# Fitting an antibody Fv to an acyl carrier protein

A phenylalanine stands out from an acidic helix of this acyl carrier protein from Pseudomonadota, a large greasy ring among aspartates and glutamates. That helix, the loop after it and the end of a neighbouring helix form the site for our antibody Fv.

Target sequence: MSHDTQDLEQEILDVLFERLSKFPVKSGALTAETSLVADMSLDSVNMMELLMEVEDTFDVSFPLNMMANVDTVQNLADQIKLLVEKKS

Starting Fv: VH: DVQLQESGPSLVKPSQTLSLTCSVTGDTLFLYYWSWIRKFPGNRLEYMGFVSKKGKTGYNPSLKSRISITRDTSKNQYYLDLNSVTTEDTATYYCANMLSGYWGQGTLVTVSA VL: DIVLTQSPATLSVTPGNSVSLSCRASQSVNSALHWYQQKSHESPRLLIKYLAIRASGIPSRFSGSGSGTDFTLSINSVETEDFGMYFCQQGGSSHSTFGGGTKLEIK

Every structure here, and every rise or fall in binding, is a computed prediction that no experiment has checked. H: and L: mark the heavy and light chains, each numbered sequentially, and residues without a prefix belong to the target.

At the start, L:Tyr50 and L:Ile53 cover the phenylalanine, Phe17, while L:Lys49 pairs with Asp14 and L:Ser31 makes a main-chain hydrogen bond with Ser21. The heavy chain reaches from Leu8 and Glu11 across to Thr57 and Asp59. Each mutant is built on the running best and compared with it.

## 1. L:N30P + L:A32Y

In CDR-L1, L:Asn30 hydrogen-bonds to the Lys22 backbone and lies against Lys22, Phe23 and Pro24, while L:Ala32 rests on Ser21. The mutant ranks far lower, and the model cannot place it reliably. Proline may distort the loop, or tyrosine may overfill the space by Ser21; this pair cannot separate the two.

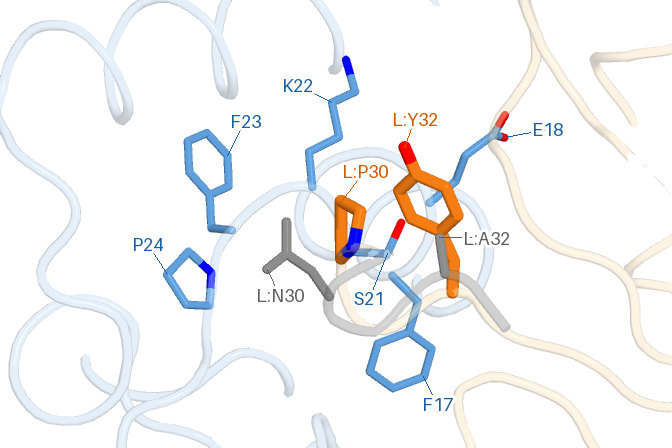
L:N30P + L:A32Y laid onto the earlier pose near Ser21, Lys22, Phe23 and Pro24, with old side chains gray, new ones orange and target residues blue. Each close-up shows one of several predicted models, with close polar atoms joined by dashes; the text follows the consensus of the predictions, so the two can differ.

## 2. H:L31I

H:Leu31, in CDR-H1, has no lasting contact with the target. Its isomer ranks about level and is not kept. The isoleucine only grazes Glu11, so moving a branch on this peripheral side chain probably matters little.

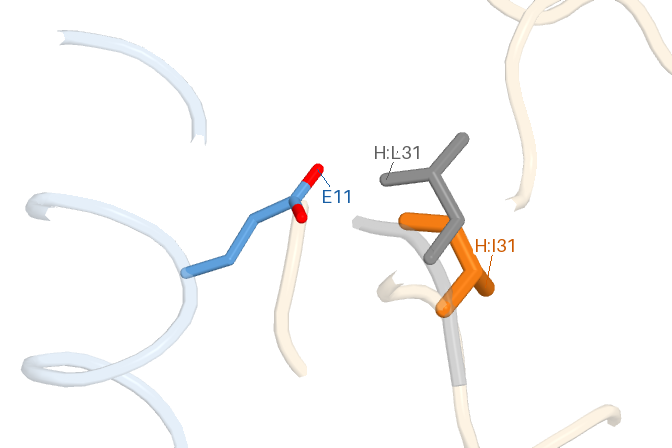
H:L31I beside Glu11.

## 3. L:A32H

This time L:Ala32, with its methyl against Ser21, changes alone. The ranking falls a long way, and no dependable docking emerges. I infer that the loop runs too close to the helix to admit a ring, which would also account for mutant 1.

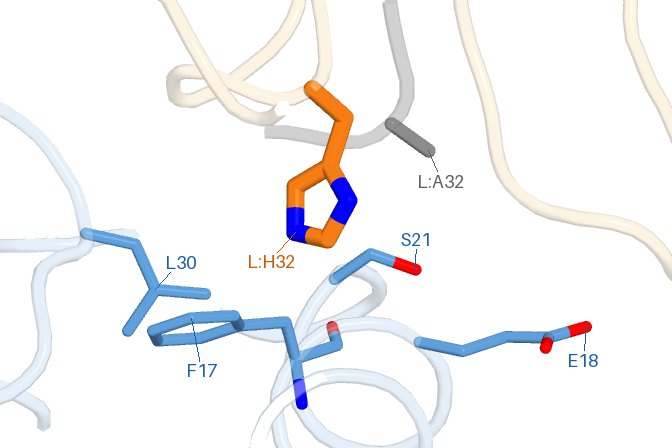
L:A32H with Phe17, Glu18, Ser21 and Leu30.

## 4. L:Y50D + L:S93G

L:Tyr50 of CDR-L2 lies across Phe17, Glu18 and Ser21 and bonds to the Glu18 backbone. L:Ser93 of CDR-L3 also hydrogen-bonds to Glu18. Replacing both gives a mutant that ranks much lower, with its placement unresolved. Trading an aromatic cover for a carboxylate near Asp14 and Glu18 looks costly, though the missing serine hydroxyl may contribute.

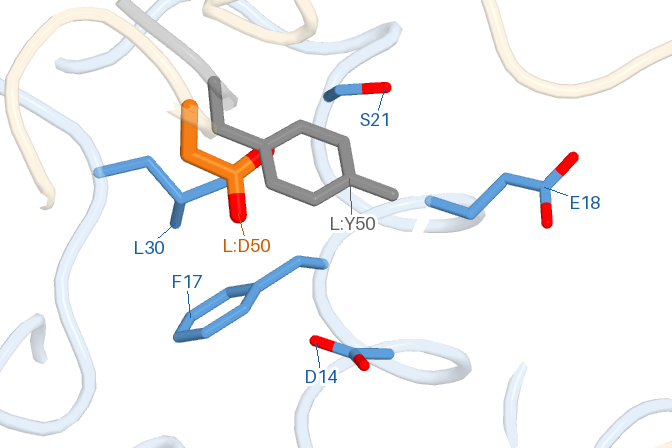
L:Y50D laid onto the earlier pose, facing Asp14, Phe17, Glu18 and Ser21.

## 5. H:S100V + L:I53D

H:Ser100 in CDR-H3 makes no consistent contact, whereas L:Ile53 in CDR-L2 leans on Phe17. This pair ranks lower, and its binding mode is uncertain. I suspect the aspartate, a poor partner for a phenyl ring on an acidic surface, but the valine is not tested separately.

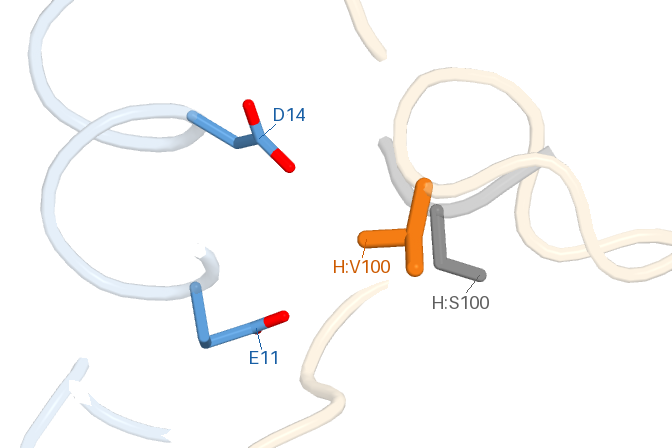
H:S100V laid onto the earlier pose near Glu11 and Asp14.

## 6. L:N30D

Aspartate keeps the shape of L:Asn30, which bonds to the Lys22 backbone and touches Phe23 and Pro24. The mutant nevertheless ranks far lower and has no trustworthy pose. Charge is the likely cause: a carboxylate gains little from this partly nonpolar loop and may be repelled by the acidic target, despite Lys22 nearby.

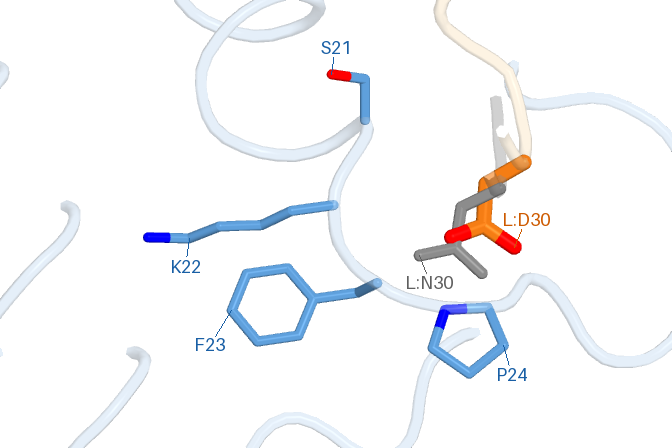
L:N30D beside Ser21, Lys22, Phe23 and Pro24.

## 7. H:Y33L + L:A32S

H:Tyr33 in CDR-H1 lies against Arg19 and hydrogen-bonds to it, and L:Ala32 sits on Ser21. Together the mutations rank much lower, again without a convincing complex. Leucine cannot make the tyrosine's hydrogen bond, and serine adds a hydroxyl in an apparently tight spot. Either could be responsible, so the starting design remains the running best.

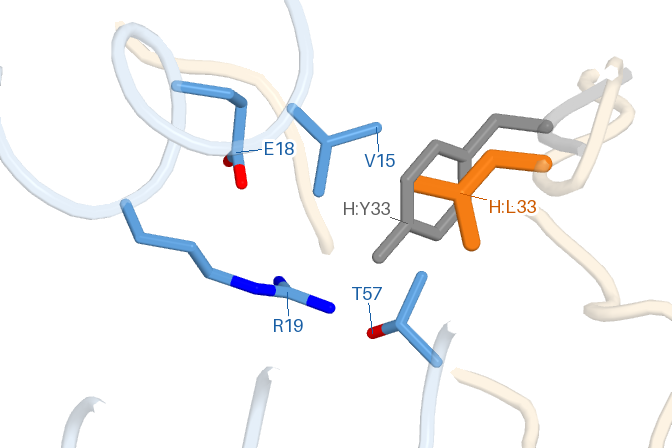
H:Y33L with Val15, Glu18, Arg19 and Thr57.

## 8. H:F30Y + H:S100R

H:Phe30 in CDR-H1 contacts Leu8 and Glu11, while H:Ser100 stays clear of the target. The mutant ranks higher and becomes the running best.

H:Tyr30 keeps both contacts and extends to Asp4 and Asp7, and H:Arg100 forms a salt bridge with Asp7. Nearby, H:Tyr32 picks up Glu11 and Phe58 and H:Tyr33 bonds to Thr57, although L:Ser93 loses a hydrogen bond to Glu18. A long cation and a more polar ring both plausibly suit this acidic end of the helix, and the credit belongs to the pair.

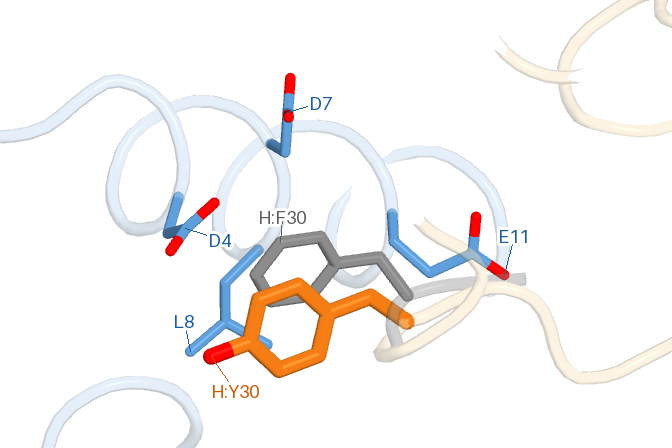
H:F30Y against Asp4, Asp7, Leu8 and Glu11.

## 9. L:N30G + L:I53M

These mutations remove the L:Asn30 side chain from the Lys22–Pro24 stretch and replace L:Ile53, which touches Phe17. The ranking is essentially unchanged, and neither is carried forward.

Methionine still covers Phe17, while glycine just brushes Ser21. The heavy chain also loses contacts with Thr57 and Asp59. Unless the methionine compensates, the asparagine's hydrogen bond seems dispensable, which supports blaming the added charge in mutant 6.

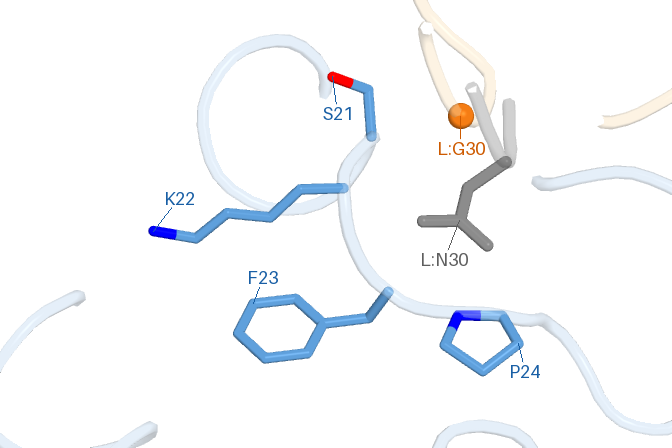
L:N30G near Ser21, Lys22, Phe23 and Pro24.

## 10. L:A32Y

Tyrosine now replaces L:Ala32, next to Ser21, without an accompanying proline. It ranks far below the running best, and the model finds no settled orientation. As with histidine, crowding is the simplest reading, and this mutation may have been enough to sink mutant 1.

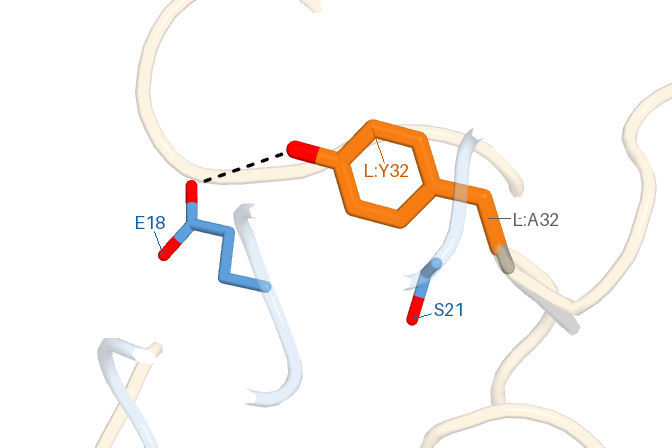
L:A32Y beside Glu18 and Ser21.

## 11. H:Y32L + H:L99F

H:Tyr32 in CDR-H1 spans Glu11, Thr57 and Phe58, and H:Leu99 in CDR-H3 meets Asp14 and Glu18. The double mutant ranks about the same and is set aside.

H:Leu32 retains only Thr57, while H:Phe99 adds Val15. H:Tyr30 slips off Asp4 and Asp7, and H:Tyr33 loses its bond to Thr57. Packing gained in one place may offset packing lost in another.

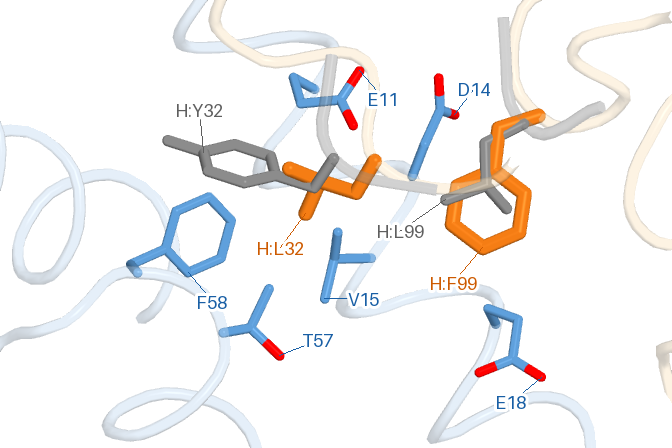
H:Y32L + H:L99F with Glu11, Asp14, Val15, Glu18, Thr57 and Phe58.

## 12. L:G92Y

L:Gly92 in CDR-L3 makes only glancing contact with Glu18. With tyrosine here the design ranks higher, giving a new running best.

The ring settles against Lys22, although H:Tyr30 loses touch with Asp4 and Asp7. Lysine's long aliphatic stem and charged tip both suit an aromatic face, so the tyrosine probably uses surface that glycine left uncovered. Here the gain can be assigned to a single mutation.

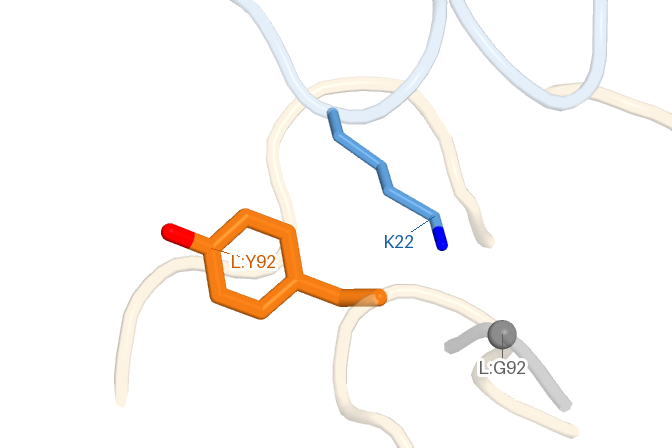
L:G92Y next to Lys22, with the old binder laid onto the new pose.

## 13. L:N30Y + L:L51A

L:Asn30 still holds the Lys22 backbone and touches Phe23 and Pro24, while L:Leu51 in CDR-L2 has no regular target contact. This mutant ranks higher, and both mutations pass into the running best.

L:Tyr30 gives up the hydrogen bond but lies along Lys22, Phe23 and Pro24, and L:Ala51 remains off the target. L:Tyr92 gains a backbone hydrogen bond to Lys22, and H:Tyr30 recovers Asp7. In exchange, the H:Tyr33 bond to Thr57 goes, as do the H:Leu99 contact with Glu18 and the L:Tyr50 bond to its backbone. A broad neutral ring should suit this loop, though an indirect effect of the alanine cannot be excluded.

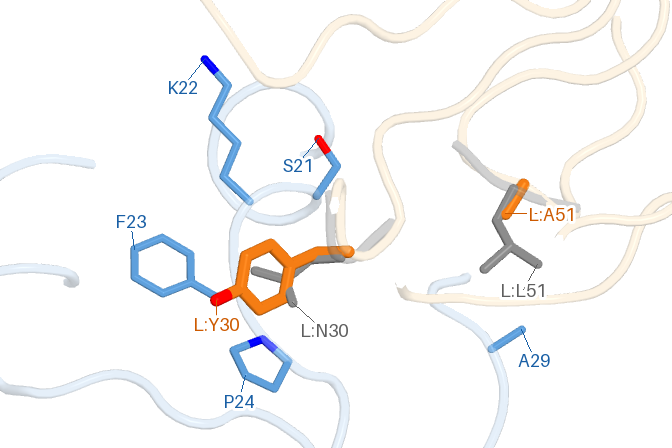
L:N30Y + L:L51A with Ser21, Lys22, Phe23, Pro24 and Ala29.

## 14. H:Y30F + H:R100S

Both positions return to their starting residues. In the running best, H:Tyr30 touches Asp4, Asp7 and Leu8, while H:Arg100 forms salt bridges with Asp7 and Glu11, bonds to the Asp7 backbone and lies against Gln10. The reversion ranks lower.

H:Phe30 now contacts Leu8, Glu11, Phe58 and Val84, and the serine loses hold of the target. New contacts from H:Leu31 to Glu11 and from H:Tyr32 to the Thr57 backbone evidently do not compensate. This agrees with mutant 8, again for the pair as a whole.

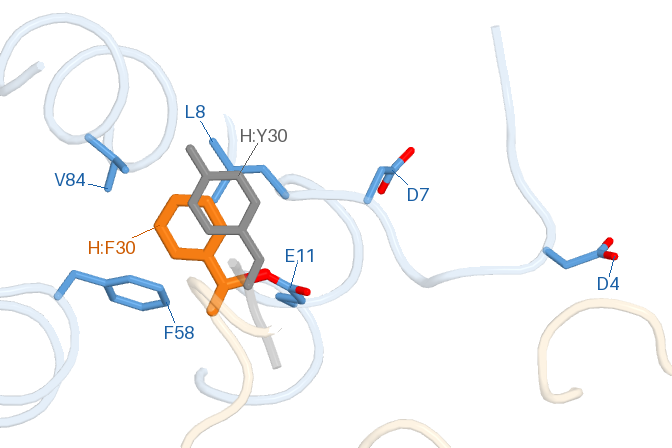
H:Y30F with Asp4, Asp7, Leu8, Glu11, Phe58 and Val84.

## 15. H:Y30H + H:R100L

Histidine replaces H:Tyr30 over Asp4, Asp7 and Leu8, and leucine replaces H:Arg100, the partner of Asp7 and Glu11. The result ranks lower than the running best.

H:His30 hydrogen-bonds to Asp4 and keeps Leu8. H:Leu100 still touches Asp7, Gln10 and Glu11 but cannot form salt bridges. That suggests charge matters more than simple filling here, although the histidine may share the blame.

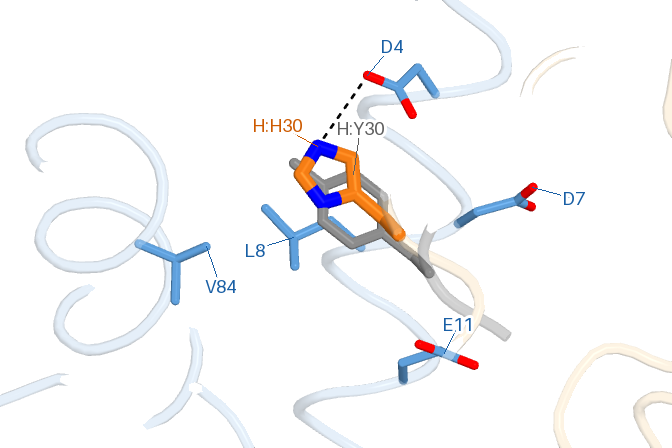
H:Y30H with Asp4, Asp7, Leu8, Glu11 and Val84.

## The resulting design

The best design is mutant 13, carrying H:F30Y + H:S100R + L:N30Y + L:L51A + L:G92Y. It ranks far higher than the start, and its interface is predicted with confidence.

Final Fv: VH: DVQLQESGPSLVKPSQTLSLTCSVTGDTLYLYYWSWIRKFPGNRLEYMGFVSKKGKTGYNPSLKSRISITRDTSKNQYYLDLNSVTTEDTATYYCANMLRGYWGQGTLVTVSA VL: DIVLTQSPATLSVTPGNSVSLSCRASQSVYSALHWYQQKSHESPRLLIKYAAIRASGIPSRFSGSGSGTDFTLSINSVETEDFGMYFCQQGYSSHSTFGGGTKLEIK

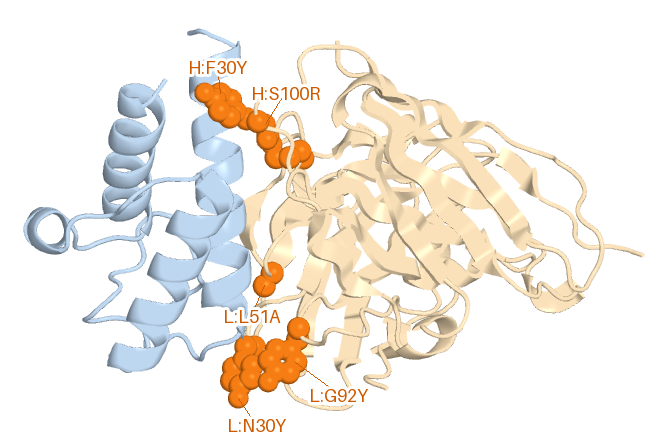
The whole final complex, with the target pale blue, the binder pale orange and side chains that differ from the start as orange spheres.

## What this target wants

The predictions favor positive charge facing the acidic patches: H:Arg100 at Asp7 and Glu11, together with the unmutated L:Lys49 at Asp14 and H:Lys54 at Asp56 and Asp59. H:Asp27 remains close to the like charges of Asp4 and Asp7, an untested liability.

Tyrosines supply most of the modelled packing. H:Tyr30 covers Asp4, Asp7 and Leu8, H:Tyr32 spans Glu11, Thr57 and Phe58, and L:Tyr30 and L:Tyr92 gather on Lys22 and the adjoining loop. Phe17 appears to want L:Tyr50 plus a nonpolar side chain at L:53, either isoleucine or possibly methionine.

Near Ser21, where L:Ser31 bonds through its main chain, the predictions favor keeping the small L:Ala32. They argue against rings at L:32 and aspartate at L:30 and, less cleanly because those mutations came in pairs, against aspartate at L:50 or L:53.